# Changes to an antibody Fv against Ubiquitin-like protein 3

The target was Ubiquitin-like protein 3: MTTQRDLDMVHLRLILVSGKTQDFTFSPNDSATDIAKHVFDNWPAGWEEEQVSSPSILRLIFQGRFLHGNVTLGALKLPPGRTTVMHLVARETLPEPNSHDEQTLTPPEPRW

The starting Fv, numbered sequentially along each chain, was: VH: QVQLVQSGAEVKKPGASVKVSCKASGYTFSSDVIHWVRQAPGQGLEWMGWILPNSGIKNYAQKVQGRVTMTADTSTSTAYMDLRSLRSDDTAVYYCAREVGEIVMAVWGQGTTVTVSS VL: DIVMTQTPLSLSVTPGQPASISCKSSQSLDDGDIVIELYWYLQKPGQPPQLLIYEVSNRFSGVPDRFSGSGSGTDFTLKISRVEAEDVGIYYCMQSTHTPPTFGQGTKVEIK

Structure prediction before any mutation:
């Protein structure tokens, strides 16, 4: 069934490093983090070799850069009525220094 | 402690190629983006591209597209930048820089001076 | 490409006095809910650039609190509350909100 909400949805083609692709539809209000979680929770058939251990490992690449987790599809001003291609990659990132637990085992640094 | 140690200075003739290495220690190399940035003598900084070592996915600056190849060897924790068909205006210090979390170019290598002269 | 314009290009400061550097982008770096990817680097004589401020106003690990960043839209500022001899060098702003990342032309800071 096609509704007005379906016509306003964003169509993404996600491409893995392996070359595998899958089409998804999302709301313009969905963030990069929301997309990663949705794909993780609804992992496509045929992608078993690319399975990751958590949604936080999945990152999106669009127009030559990694999208921040908070960016919404609506903020990207995508062409209406067209499927947008993005890469979905596994990227395990280290904690940002200012969000780092200062009580970790990292030795004291010399003067910066 | 995160460190990026680059290969030594190079002197090349026009038309040659140069391959600069950037060896990482103190972190999981394969998961962080490595950027390459150059600085011509007395000039500002110019971004050349990036590579994600674990996947080989990369993005090159348009100015060097077709002349540059960025690679990574995860077994040795080393990134490479190969610049071909060198011209005198490629004379610069070439830096590698590591993206930490979502902080772009947070940690820099010491730089590699490449001089292109006839 | 986004042009980043710094003013002044050169600044001579009496030790202990404040300094302020302006960086203006040719397009807005605000993009709805997207974090603004505006960075400040210091290149001391004979050294590689080192990160001072990321995402407009966050000090990187080990950076003294006399450095502060602010701004939005197209207008950004780095302030040094009390310039010290070790602060001599060339300051660069950089944006990575839009591909490709681009740097300002640099501001040389010297001690009188």

All structures and binding outcomes came from computer models, not measurements.

## Heavy-chain N59H

Heavy-chain N59, in CDR-H2, hydrogen-bonded to the backbone of target G64. With N59H, predicted binding was about the same, so the starting Fv remained the working design. Histidine lay against G64 instead, apparently an even trade.

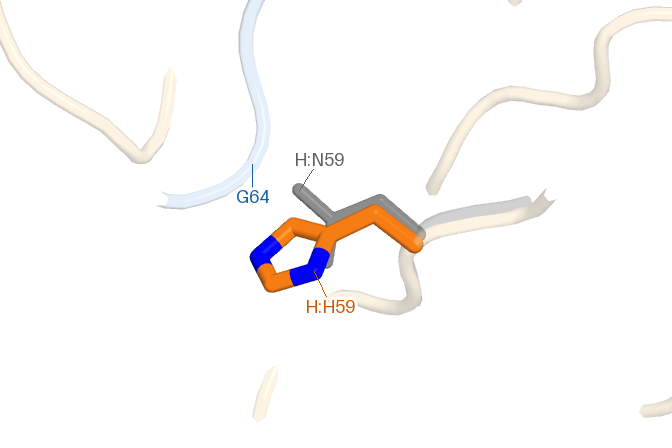
Heavy-chain N59H beside target G64, with the old side chain gray, the new one orange and the target blue. Each close-up shows one of several predicted models, with close polar atoms joined by dashes; a bond that most other predictions lack is treated as absent in the text.

## Heavy-chain E99D

E99D shortened a CDR-H3 side chain that formed a salt bridge with target R91. This candidate was predicted to bind far more weakly. No reliable complex emerged, but since the charge was preserved, glutamate's reach probably mattered.

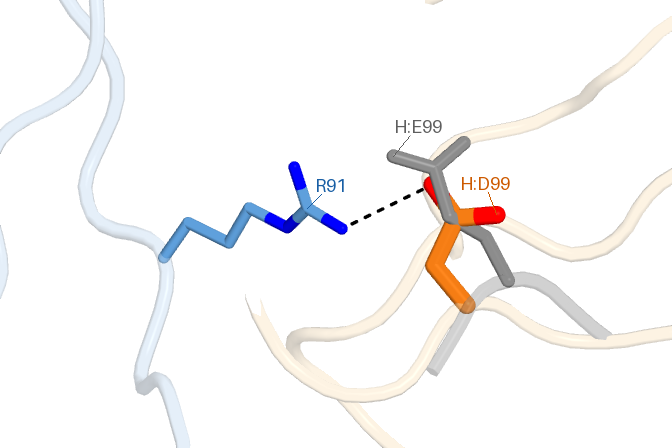
Heavy-chain E99D with target R91.

## Heavy-chain G101D and light-chain Y54E

Heavy-chain G101, in CDR-H3, hydrogen-bonded through its backbone to target R91, while light-chain framework residue Y54 grazed target E96 and N98. Making both acidic was computed to be unfavorable. The model could not place the antibody with confidence. Repulsion from E96 was plausible, though neither change was isolated.

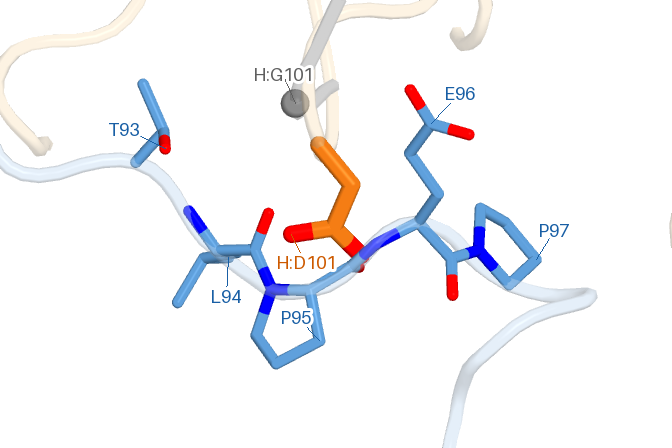
Heavy-chain G101D overlaid on the earlier pose, near target T93 through P97.

## Heavy-chain L52F

Heavy-chain L52, in CDR-H2, rested against target R91. The L52F candidate was predicted to bind more tightly and became the working design. Phenylalanine touched target F66, V89, A90 and R91. Its broad ring probably covered this largely nonpolar patch well enough to offset hydrogen bonds lost elsewhere as the antibody shifted.

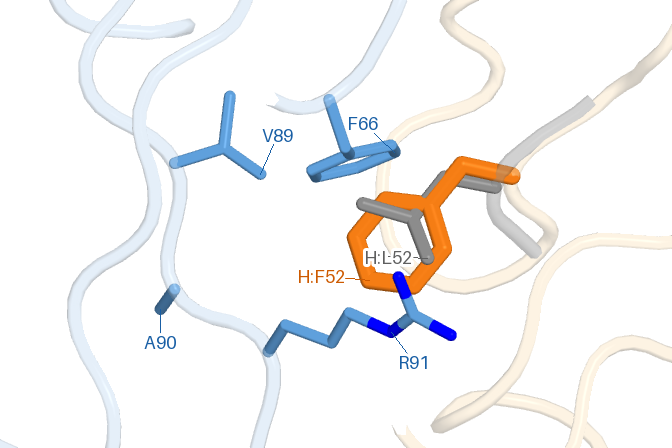
Heavy-chain L52F among target F66, V89, A90 and R91.

## Heavy-chain G101Y and light-chain D33G

Tyrosine replaced heavy-chain G101, the backbone partner of target R91, and glycine replaced light-chain D33, a CDR-L1 residue without lasting target contact. The pair underperformed in silico. Y101 met target P107 and P108, and G33 brushed target A75. The R91 hydrogen bond disappeared, perhaps without adequate compensation.

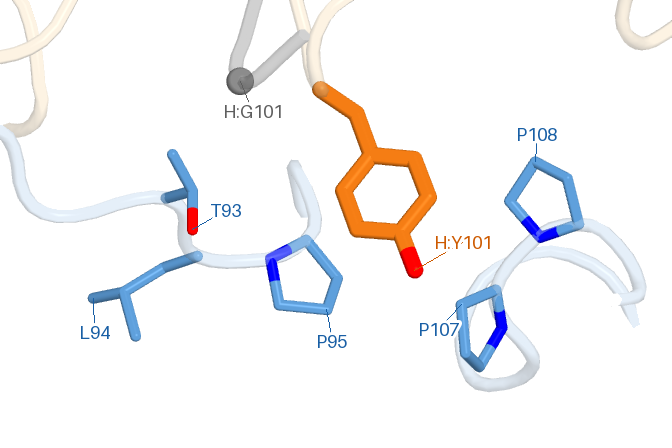
Heavy-chain G101Y near target P95, P107 and P108.

## Heavy-chain F52Q and light-chain G32I

Heavy-chain F52 covered target F66, V89, A90 and R91, while light-chain G32 in CDR-L1 skimmed target A75. With F52Q and G32I, binding was less likely, by the model. Glutamine kept the F66 contact and hydrogen-bonded to the A90 backbone, while isoleucine only grazed target V71, A75 and L76. Reduced aromatic packing may have been the cost.

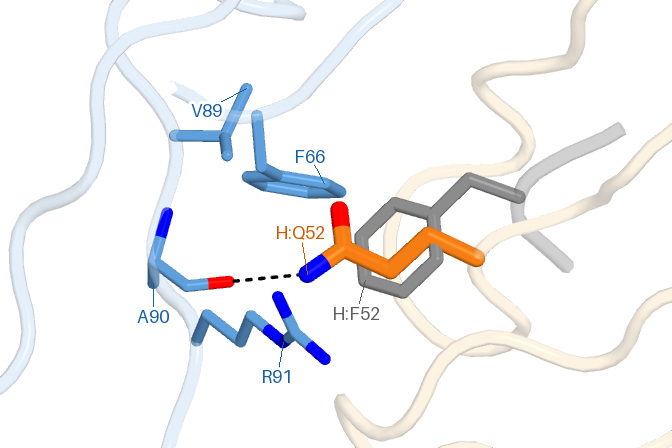
Heavy-chain F52Q with target F66, V89, A90 and R91.

## Heavy-chain F52L and light-chain I34L

This candidate returned heavy-chain F52, on that same patch, to leucine, and put leucine at light-chain I34, which touched target N70 and V71. It underperformed badly in silico and gave no dependable structure. Because the starting Fv had docked with L52, the altered shape at light-chain position 34 probably added to the loss of the ring.

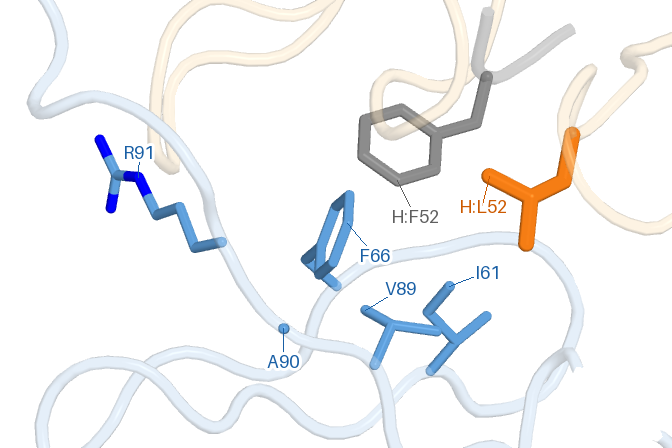
Heavy-chain F52L near target I61, F66, V89 and R91.

## Light-chain T97Y

Light-chain T97, in CDR-L3, made a backbone hydrogen bond to target R65. T97Y left predicted binding essentially unchanged and was not kept. Tyrosine preserved the bond and added packing against R65, suggesting that the backbone mattered more than the side chain here.

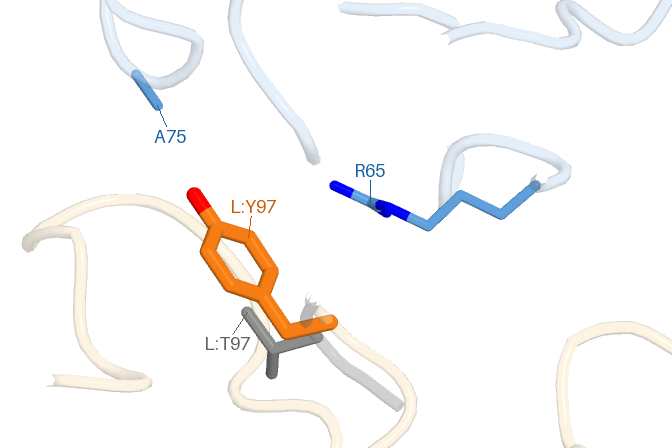
Light-chain T97Y with target R65 and A75.

## Heavy-chain E102I

Heavy-chain E102, in CDR-H3, lay against target R59 and H68 and hydrogen-bonded to H68 and the G69 backbone. E102I was computed to be strongly unfavorable, and no convincing complex formed. Isoleucine offered neither charge nor hydrogen-bonding groups, which this polar site probably required.

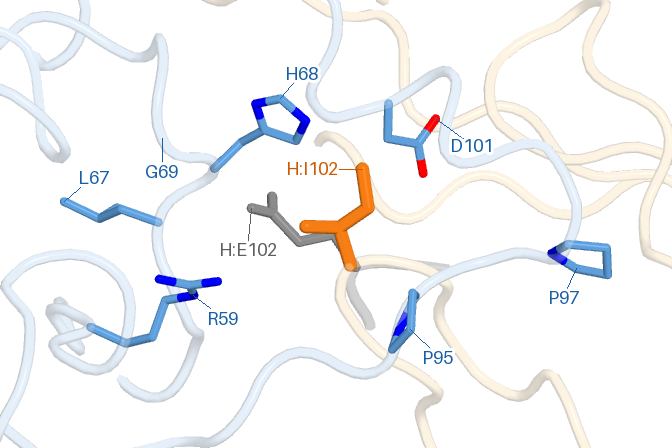
Heavy-chain E102I near target R59, H68 and G69.

## Light-chain D33G and P101F

Neither light-chain D33 in CDR-L1 nor P101 in CDR-L3 touched the target consistently. Together, D33G and P101F outperformed the working design in silico, and both were carried forward. F101 settled against target R65, G33 made no stable contact, and heavy-chain I57 gained packing with target V17 and V89. A ring lying along arginine was a plausible benefit, but the changes were not separated.

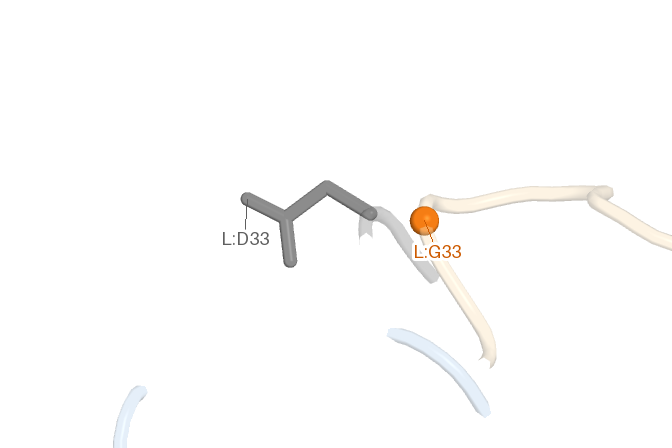
Light-chain D33G, with no target residue close enough to draw.

## Heavy-chain N54S

By now, heavy-chain N54 in CDR-H2 made only glancing contact with target A90. N54S was computed to be roughly neutral and was set aside. Serine touched A90 just as lightly, so the position seemed to contribute little.

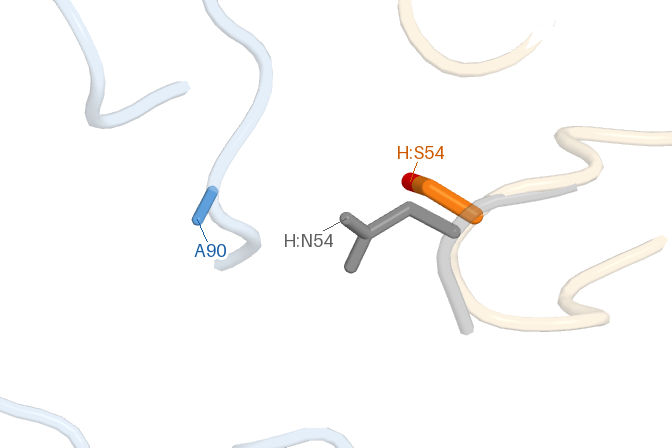
Heavy-chain N54S beside target A90.

## Heavy-chain G101Y

Here G101Y came alone, replacing the glycine whose backbone bonded to target R91. The candidate was predicted to bind more weakly. Tyrosine reached target T93, L94 and E96 but lost that bond. Hydrogen bonds from heavy-chain E102 to target G69 and light-chain E55 to target H68 also vanished, suggesting that the surrounding loops, as they stood, accommodated the ring poorly.

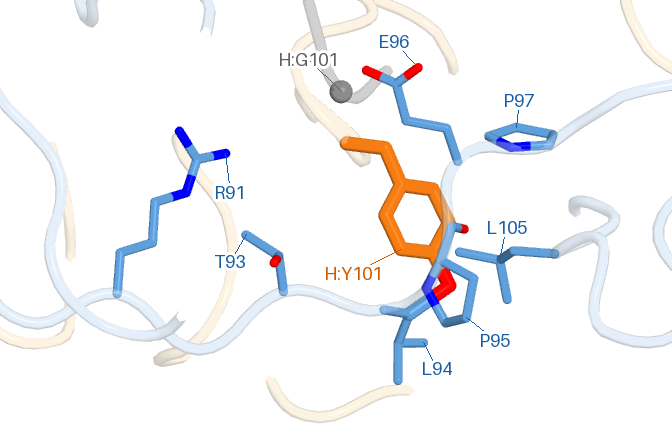
Heavy-chain G101Y among target R91, T93, L94 and E96.

## Heavy-chain V33D

Heavy-chain V33, in CDR-H1, sat against target F66. By the model, V33D made binding much less likely. No trustworthy structure resulted, but burying a carboxylate against a nonpolar ring was the probable penalty.

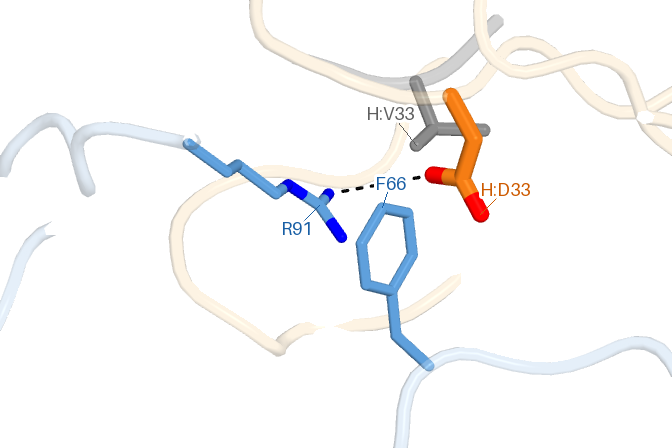
Heavy-chain V33D with target F66 and R91.

## Light-chain E37D

Light-chain E37, in CDR-L1, only brushed target H68 in the working design. Shortening it to aspartate was computed to be favorable, and the change was kept. D37 both hydrogen-bonded to H68 and packed against it. The shorter acid apparently fitted the histidine better, although the heavy-chain E102 bond to target G69 and the light-chain E55 bond to H68 were lost.

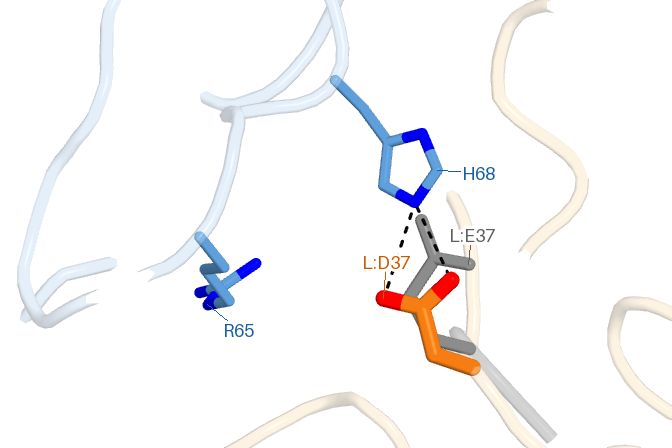
Light-chain E37D near target R65 and H68.

## Heavy-chain G101D and light-chain D37L

Aspartate replaced heavy-chain G101, still bonded to target R91, and leucine replaced light-chain D37, the partner of target H68. This combination underperformed in silico. D101 retained the backbone bond, whereas L37 barely reached target R65 and H68. Losing the polar contact with H68 was a likely cause, though the added heavy-chain charge could also have contributed.

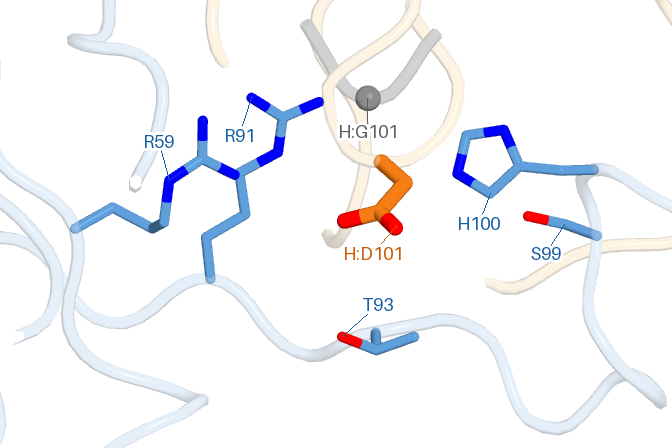
Heavy-chain G101D near target R59, R91 and T93.

## Heavy-chain G101Y and I103G with light-chain I34G

Heavy-chain G101 bonded to target R91, nearby I103 had no persistent target contact, and light-chain I34 touched target N70. With tyrosine at the first position and glycine at the others, the candidate was predicted to bind more tightly and became the working design.

Y101 lay along target P95, E96 and P97, while neither glycine made steady contact. As the antibody shifted, light-chain Y54 gained a hydrogen bond to E96 and packing against P97, and light-chain D31 met target V71. Some contacts broke, including a salt bridge from heavy-chain R98 to E96. Since G101Y alone had been unfavorable in the model, the glycines may have supplied room or flexibility for the ring, although light-chain E37D had also arrived in between.

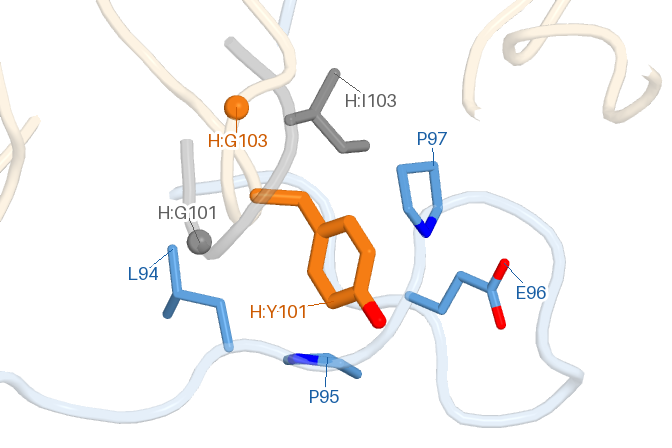
Heavy-chain G101Y and I103G beside target L94 through P97, with the old binder overlaid on the new pose.

## Heavy-chain S31T and light-chain Y54N

Heavy-chain S31, in CDR-H1, grazed target R91, while light-chain Y54 engaged target E96 and P97. S31T with Y54N was predicted to bind far more weakly. T31 gained a backbone hydrogen bond to R91, but N54 had no lasting contact, and heavy-chain Y101 left target P95 through P97. The tyrosines may have held that segment jointly, though Y54N was not tested alone.

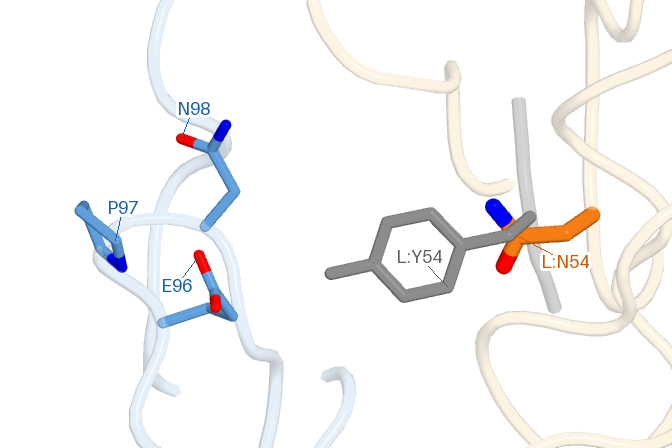
Light-chain Y54N with target E96, P97 and N98.

## The resulting design and what the predictions favored

The best design carried heavy-chain L52F, G101Y and I103G with light-chain D33G, I34G, E37D and P101F. It far outperformed the starting Fv in silico, and its interface was modelled with confidence.

Its sequence was: VH: QVQLVQSGAEVKKPGASVKVSCKASGYTFSSDVIHWVRQAPGQGLEWMGWIFPNSGIKNYAQKVQGRVTMTADTSTSTAYMDLRSLRSDDTAVYYCAREVYEGVMAVWGQGTTVTVSS VL: DIVMTQTPLSLSVTPGQPASISCKSSQSLDDGGGVIDLYWYLQKPGQPPQLLIYEVSNRFSGVPDRFSGSGSGTDFTLKISRVEAEDVGIYYCMQSTHTPFTFGQGTKVEIK

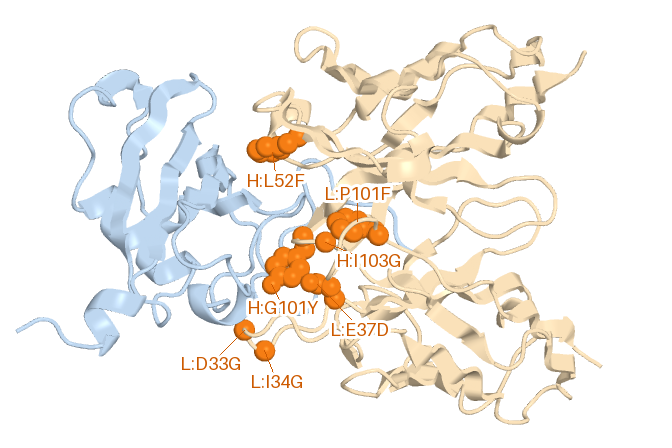
The final complex, with the target pale blue, the binder pale orange and changed side chains as orange spheres.

The predictions favored nonpolar cover for the target's I61, F66 and V89 patch, supplied by heavy-chain V33, W50, I57 and an aromatic ring at position 52. Around it, they preferred acids of particular lengths: glutamate at heavy-chain 99 for target R91, and aspartate at light-chain 37 for target H68. Heavy-chain E102 supplied another acid for target R59 and H68.

Favored combinations also placed light-chain F101 against target R65, and heavy-chain Y101 and light-chain Y54 along target P95 through P97. The models argued against a charge at heavy-chain 33, a shorter acid at heavy-chain 99, nonpolar replacements for the acids facing H68, and tyrosine at heavy-chain 101 without accompanying loop changes. Less directly, they also argued against giving up the rings at heavy-chain 52 and light-chain 54.